The binder covers a patch of the bacterial thiosulfate sulfurtransferase GlpE where several largely polar loops meet a helix bearing aliphatic and aromatic side chains. It is a 91-residue minibinder that faces this surface with its second and third helices and the loop between them. All structures and outcomes here are computed predictions, and none comes from an assay.

Target sequence: MENKAVKRVNVVEATSLLNTDAVTIVDIRDRQSFEVDHMQNAHHVTGNNAKDFIDKTDKDQPLLVYCYHGNSSQVAAEYFSENGFNKVYTLDGGFDIWRTKNS

Starting binder: SEEEELSERLRRRAERVVRRAAARMIRRKLREGKLKPKDEKRALRRMLRHGRRLIDRALKSAAESGELENLVFDEKEVGDAFQFGFDLENQ

Backbone model:
Amino acid sequence: MENKAVKRVNVVEATSLLNTDAVTIVDIRDRQSFEVDHMQNAHHVTGNNAKDFIDKTDKDQPLLVYCYHGNSSQVAAEYFSENGFNKVYTLDGGFDIWRTKNS
Amino acid sequence: SEEEELSERLRRRAERVVRRAAARMIRRKLREGKLKPKDEKRALRRMLRHGRRLIDRALKSAAESGELENLVFDEKEVGDAFQFGFDLENQ
């Protein structure tokens, strides 16, 4: 199988990853929620712009995909992994946990 | 076992969440003219199938990490997943 497995990270692991590497961050939540608050430097990616995002983004740079609670981002992350991203992560607990731990 | 009983309760709750999210999405797409009434049943079946995959993954992930008691699975998150998939299939 040519695709890499998507890896789950908790907030501590995600923070370490962000401090160690240049990481591309993807927020798949609705636009209103993204505009209210989001992880620093996150790209807002929907099904409408996902193909363009993939075309323009370095596939060897780690990709962290998050949603509200961490349950829906795994499906989107698998889509990205199937489309060439070599190091795909999802955030356990989603933005809900990230916000409470990093505010 | 207690874990199996918890998992089954969580699945039933998650299934209700998926059905509510699907109904909301269907109503919205019909209102916006992006879904024709004749296609409603087919679209609902596809959304419920997608939602079942989300549930399976969430429960598997939570069980593997010992986090079943802390699983949060709500309509807003499911709705975002449905929107993501809908947009991909239409672009």

Each variant is built on the current lead and compared with it, beginning with the starting binder.

## Variant 1: L88H

Binder Leu88, on the third helix, rests against target Gly47 and Tyr79. Histidine here is strongly disfavored by the calculation. No reliable pose emerges, but a polar ring is probably a poor substitute for leucine against the tyrosine.

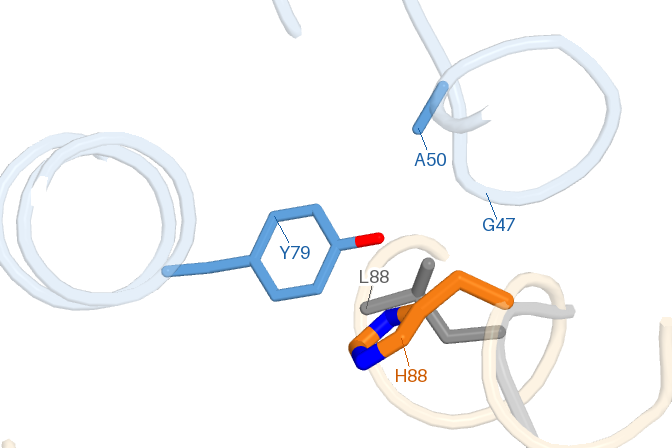
L88H beside target Gly47, Ala50 and Tyr79, with the old side chain gray, the new one orange and target residues blue. These views use one predicted model apiece and draw its polar contacts as dashes; the text counts only contacts that most of the models share.

## Variant 2: F84L

Binder Phe84 sits among target Ile28, Val45, Thr46, Gly47, Ala76 and Tyr79. Leucine underperforms in silico, and the binder cannot be placed with confidence. Since leucine is also hydrophobic, this pocket seems to need the ring's size or shape.

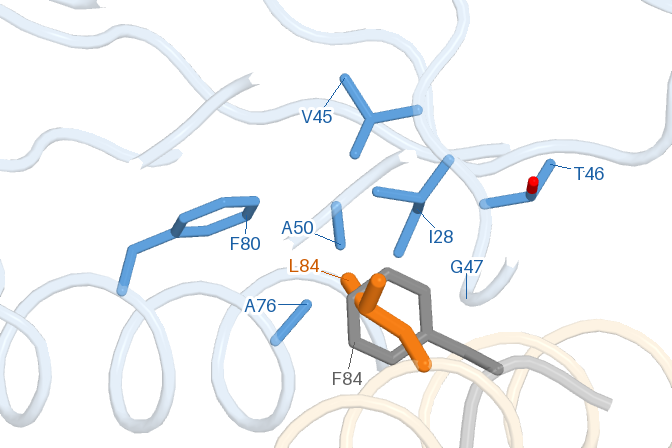
F84L among target Ile28, Val45, Ala76 and Phe80.

## Variant 3: V72I+F73V+K76Q

In the binder's loop, Val72 touches target His69 and makes a backbone hydrogen bond to Asn71, which binder Phe73 also contacts. Binder Lys76 hydrogen-bonds to target Ser33 and Tyr68. The combination is disfavored by the calculation.

Ile72 keeps valine's contacts, Val73 hardly reaches Asn71, and Gln76 trades lysine's hydrogen bonds for one to target Asp30. Either of the latter swaps could be responsible.

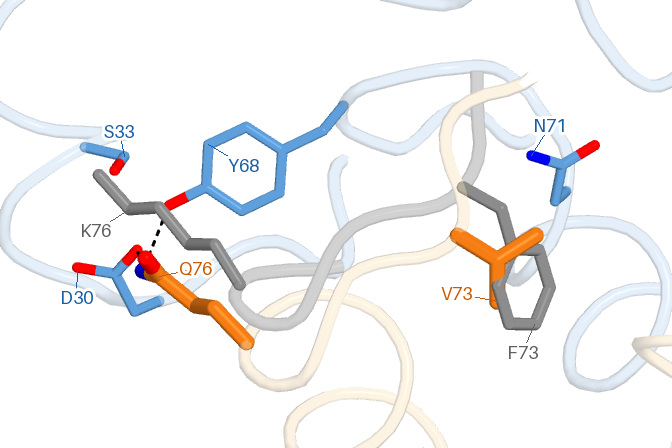
K76Q and F73V with target Asp30, Ser33, Tyr68 and Asn71.

## Variant 4: L71N+D80Q+L88Q

Binder Leu71 grazes target Asn71, Asp80 meets target Arg29 and the Asp30 backbone, and Leu88 lies on target Gly47 and Tyr79. This variant underperforms badly in silico and has no dependable pose. Making position 88 polar is a plausible cause, though the swaps cannot be separated.

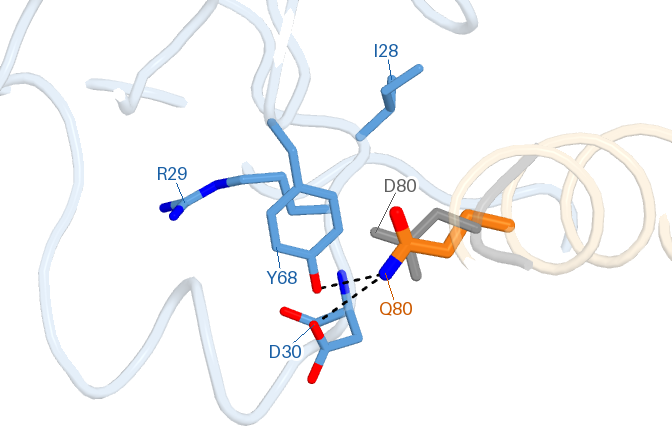
D80Q near target Arg29, Asp30 and Tyr68.

## Variant 5: K76W+E77F

Binder Lys76 bonds to target Ser33 and Tyr68, while Glu77 nestles into the target's Cys67 to Ser72 stretch, hydrogen-bonding to the backbone of His69, Gly70 and Asn71. The calculation strongly disfavors the pair, leaving the pose uncertain. That backbone likely cradles a carboxylate, which phenylalanine cannot mimic, although tryptophan's bulk may also hurt.

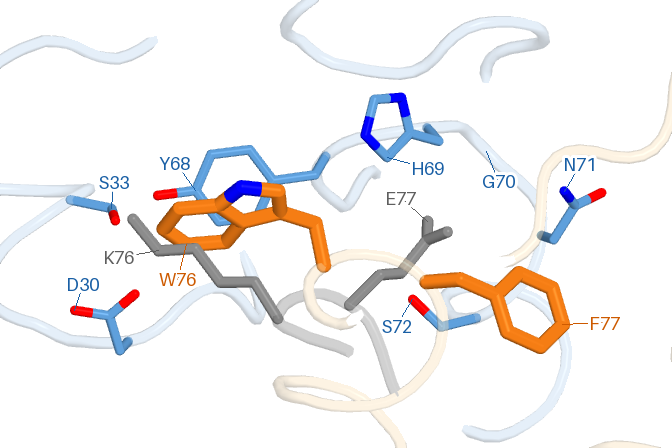
E77F and K76W with target Asp30, Ser33 and Tyr68 through Ser72.

## Variant 6: S65T+L71K+F84A

On the binder, Ser65 has no stable target contact, Leu71 only brushes target Asn71, and Phe84 fills the hydrophobic pocket. In silico, the variant underperforms by a wide margin, with no trustworthy pose. Emptying the pocket is the likeliest cause, in line with F84L.

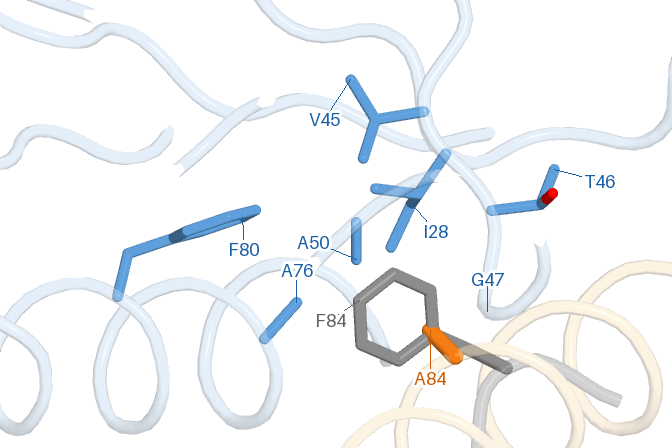
F84A among target Ile28, Val45, Ala76 and Phe80.

## Variant 7: K76I+D87S

Both binder residues make hydrogen bonds, Lys76 to target Ser33 and Tyr68, and Asp87 to target Asn48. The swaps are heavily disfavored by the calculation, and no clear pose results. Isoleucine's side chain cannot hydrogen-bond and serine is short, so both ends of the third helix may lose polar anchors.

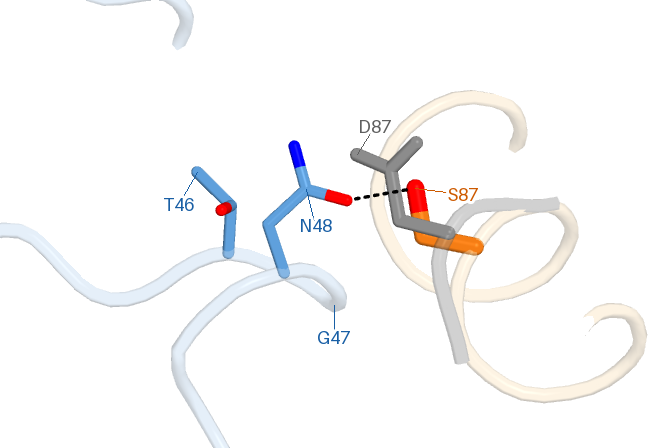
D87S beside target Thr46, Gly47 and Asn48.

## Variant 8: K76E+A81V+L88Y

Binder Lys76 engages target Ser33 and Tyr68, Ala81 just reaches target Ser72, and Leu88 contacts target Gly47 and Tyr79. The trio greatly underperforms in silico. Without a reliable pose, the suspects are repulsion between Glu76 and target Asp30, and crowding by Tyr88.

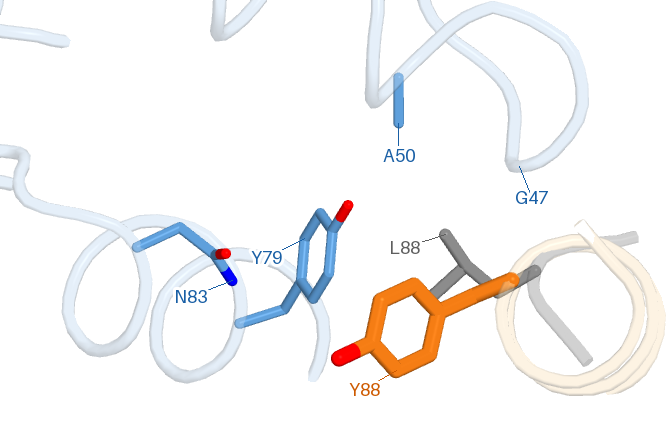
L88Y with target Gly47, Ala50, Tyr79 and Asn83.

## Variant 9: S65D+F73N+L88H

Binder Ser65 makes no lasting contact, Phe73 leans on target Asn71, and Leu88 on target Gly47 and Tyr79. This set is strongly disfavored by the calculation and cannot be placed confidently. L88H was very costly alone, so little can be inferred about its companions.

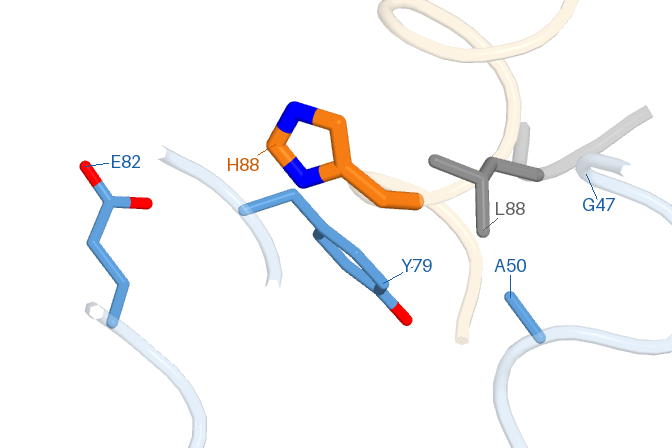
L88H with target Gly47, Ala50, Tyr79 and Glu82.

## Variant 10: G85F

Binder Gly85, in the third helix, has no consistent contact with the target. Phenylalanine is strongly favored by the calculation, and this variant becomes the current lead.

The ring lies against target Val75. Nearby, binder Phe84 exchanges target Ala76 for Ala50, and Leu88 picks up target Lys51. The gain probably comes from covering hydrophobic surface, and replacing a flexible glycine may also steady the helix.

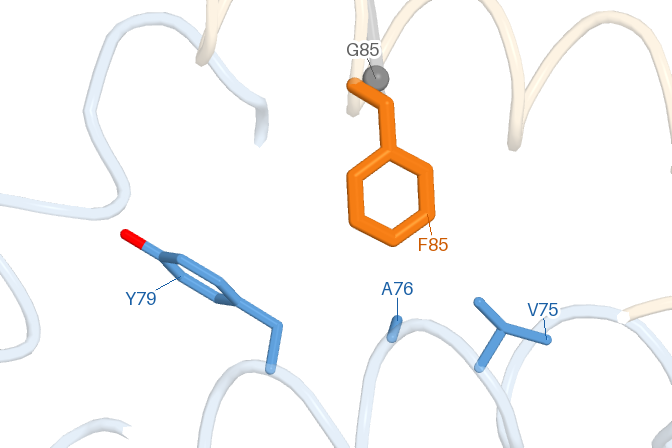
G85F beside target Val75, Ala76 and Tyr79.

## Variant 11: F85Y

This swap adds a hydroxyl to binder Phe85, which contacts target Val75. It underperforms the current lead in silico. Tyr85 still meets Val75, but among other shifts, binder Phe84 loses target Phe80 and Leu88 loses target Lys51. The hydroxyl may be awkward to accommodate in these nonpolar surroundings.

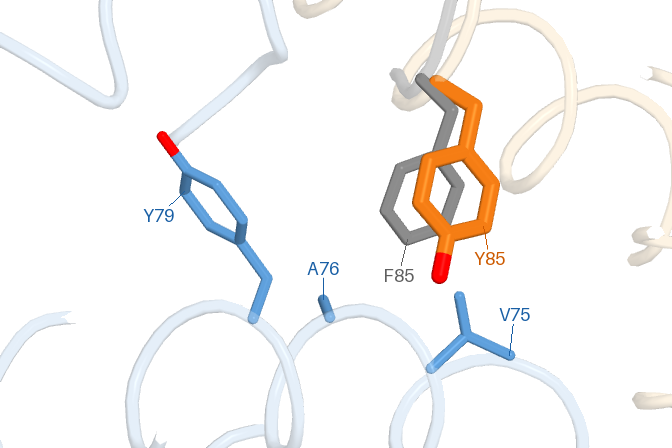
F85Y beside target Val75, Ala76 and Tyr79.

## Variant 12: A58L+D87E

Binder Ala58, on the second helix, touches target Asn71, and Asp87 lies against target Gly47 and Asn48. The calculation disfavors the pair. Both new residues keep those partners, and Glu87 adds a hydrogen bond to the Gly47 backbone. However, binder Leu54 loses target Ser72 and Val72 loses target His69, suggesting that the extra bulk displaces the binder.

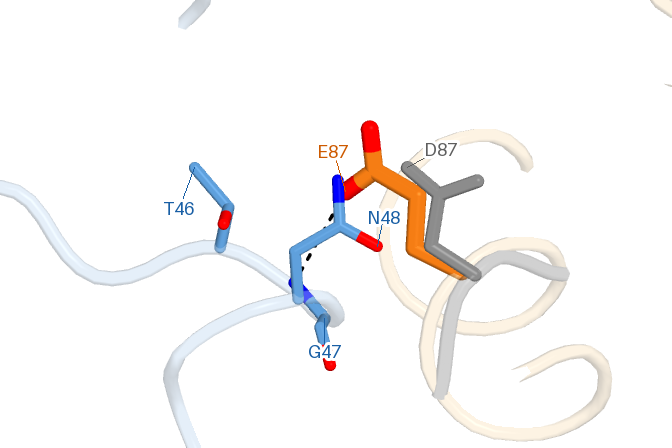
D87E beside target Thr46, Gly47 and Asn48.

## Variant 13: L54F+D80N+L88K

Binder Leu54 contacts target Ser72 and Val75, Asp80 bonds to the target Asp30 backbone despite their like charges, and Leu88 touches target Lys51 and Tyr79. The variant underperforms severely in silico.

Phe54 moves from Val75 toward target Asn71, Asn80 bonds to target Tyr68 instead, and Lys88 retains only Tyr79, perhaps repelled by Lys51. Any benefit from removing Asp80's charge appears to be outweighed.

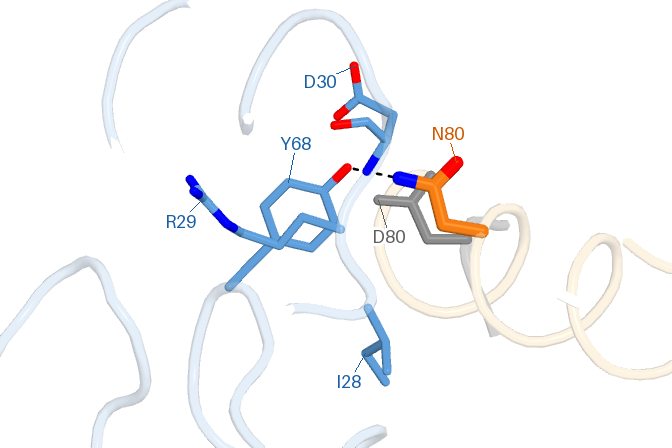
D80N near target Arg29, Asp30 and Tyr68.

## Variant 14: D80H+D87N+L88F

Along the binder's third helix, Asp80 meets target Arg29 and Asp30, Asp87 meets Gly47 and Asn48, and Leu88 meets Lys51 and Tyr79. These swaps are strongly disfavored by the calculation. No dependable pose remains, so contacts cannot identify the cause.

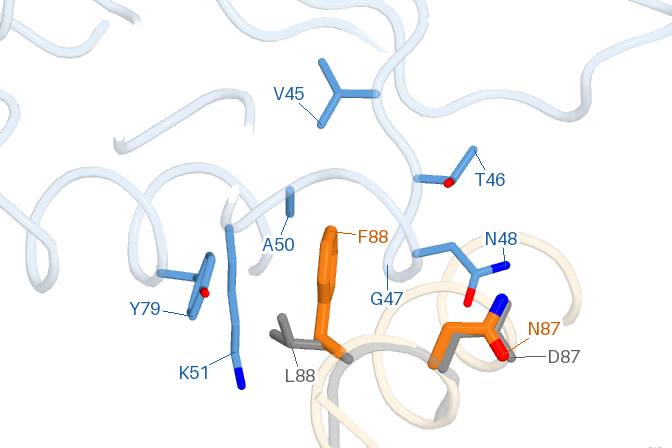
L88F and D87N, laid onto the earlier design's pose, near target Gly47, Asn48, Lys51 and Tyr79.

## Variant 15: F73L+A81L

Binder Phe73 rests on target Asn71, while Ala81 scarcely reaches target Ser72. The pair outperforms the current lead in silico, and both swaps are carried forward.

Leu73 keeps the Asn71 contact, Leu81 spans target Ser72 and Val75, and binder Phe85 gains target Tyr79. Leu81 plausibly fills a gap beside the hydrophobic patch, although it is not tested alone here.

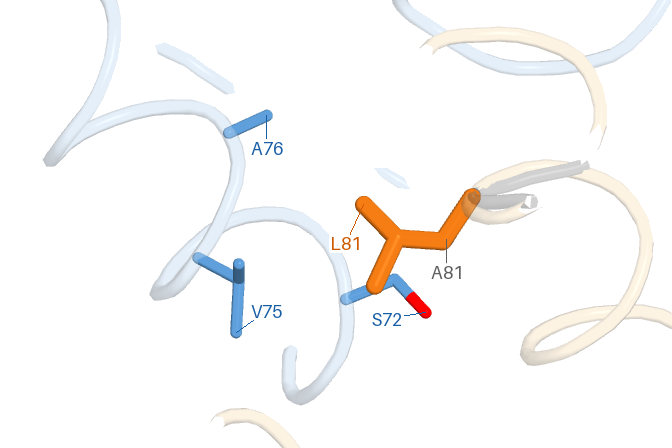
A81L beside target Ser72, Val75 and Ala76.

## Variant 16: L81V

Binder Leu81, touching target Ser72 and Val75, is shortened to valine. The swap is disfavored by the calculation. Val81 reaches only Ser72, and binder Asp74 and Lys76 lose their hydrogen bonds to target His69 and Tyr68, respectively. Leucine's reach seems to matter, and valine also suits helices less well.

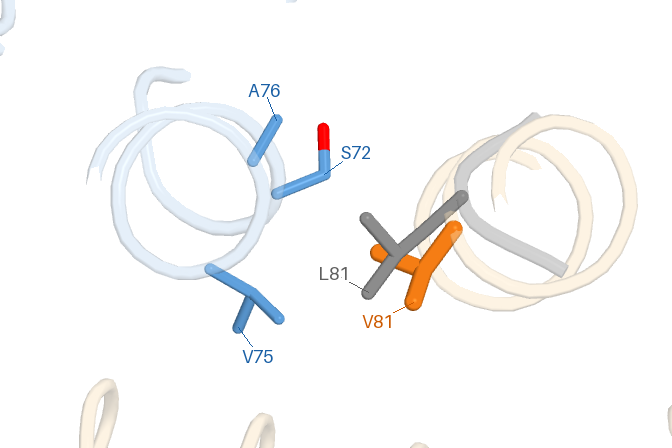
L81V beside target Ser72, Val75 and Ala76.

## Variant 17: E67A+V72I+L73V

In the binder's loop, Glu67 has no regular target partner, Val72 contacts target His69 and Asn71, and Leu73 touches Asn71. The calculation favors this variant, making it the current lead.

Ala67 stays out of contact, Ile72 keeps valine's partners, and Val73 only skims Asn71. Second-helix contacts shift, with binder Arg53 replacing Leu54 on target Val75, but nothing clearly explains the gain. Ile72 and Val73 also appear in variant 3, which casts suspicion on K76Q there, though the backgrounds differ.

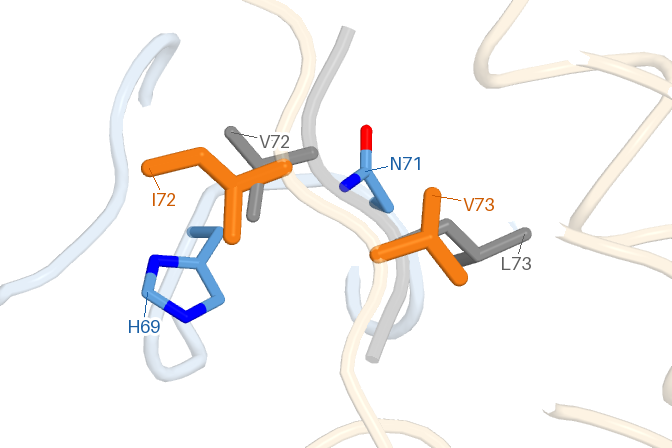
V72I and L73V with target His69 and Asn71.

## Variant 18: K76R

Binder Lys76 now forms a salt bridge with target Asp30 and a hydrogen bond to Tyr68. Arginine performs about equally in silico, so lysine stays. Arg76 lies against Tyr68 without either bond, hinting that positive charge or a long side chain matters more than the exact pairing.

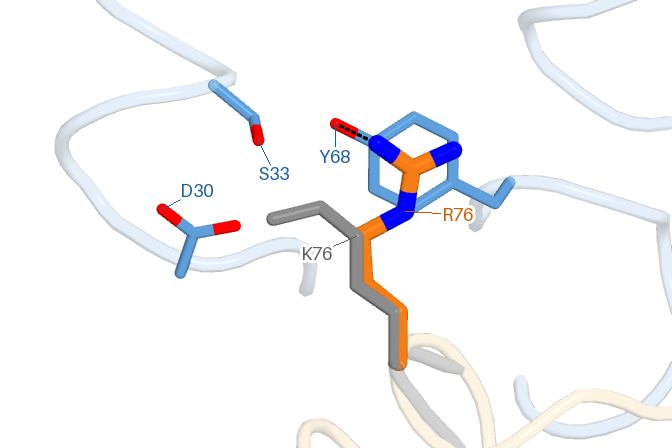
K76R with target Asp30, Ser33 and Tyr68.

## What the predictions favor

The best design is variant 17, which carries E67A+V72I+F73V+A81L+G85F. It far outperforms the starting binder in silico and has a confidently predicted interface.

Final binder: SEEEELSERLRRRAERVVRRAAARMIRRKLREGKLKPKDEKRALRRMLRHGRRLIDRALKSAAESGALENLIVDEKEVGDLFQFFFDLENQ

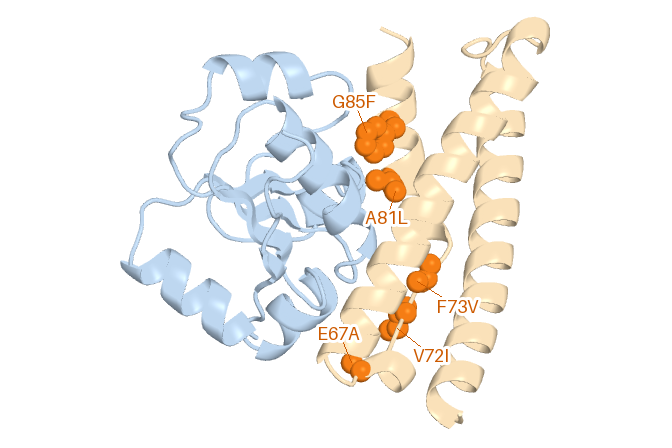
The final complex, with the target pale blue, the binder pale orange and side chains that differ from the start as orange spheres.

The predictions favor a hydrophobic face on the binder's third helix: Phe84 in the pocket by target Val45 and Phe80, Leu81 and Phe85 over target Val75, and Leu88 against target Tyr79. Single swaps argue against shrinking 81 or 84, adding a hydroxyl at 85, or placing histidine at 88. Every combination that replaces Leu88 also fares poorly.

Around that face, the favored designs keep binder Glu77 against the target's His69 to Asn71 backbone, a positive residue at 76 near target Asp30 and Tyr68, and aspartates at 80 and 87. Binder Arg53 and Arg57 pair with target Glu78, and Glu64 with target Arg8, though no swap tests these salt bridges. Loop positions 72 and 73 accept aliphatic side chains. The evidence for the polar anchors comes mostly from combined swaps, but it favors leaving their charges intact while covering the target's hydrophobic helix surface.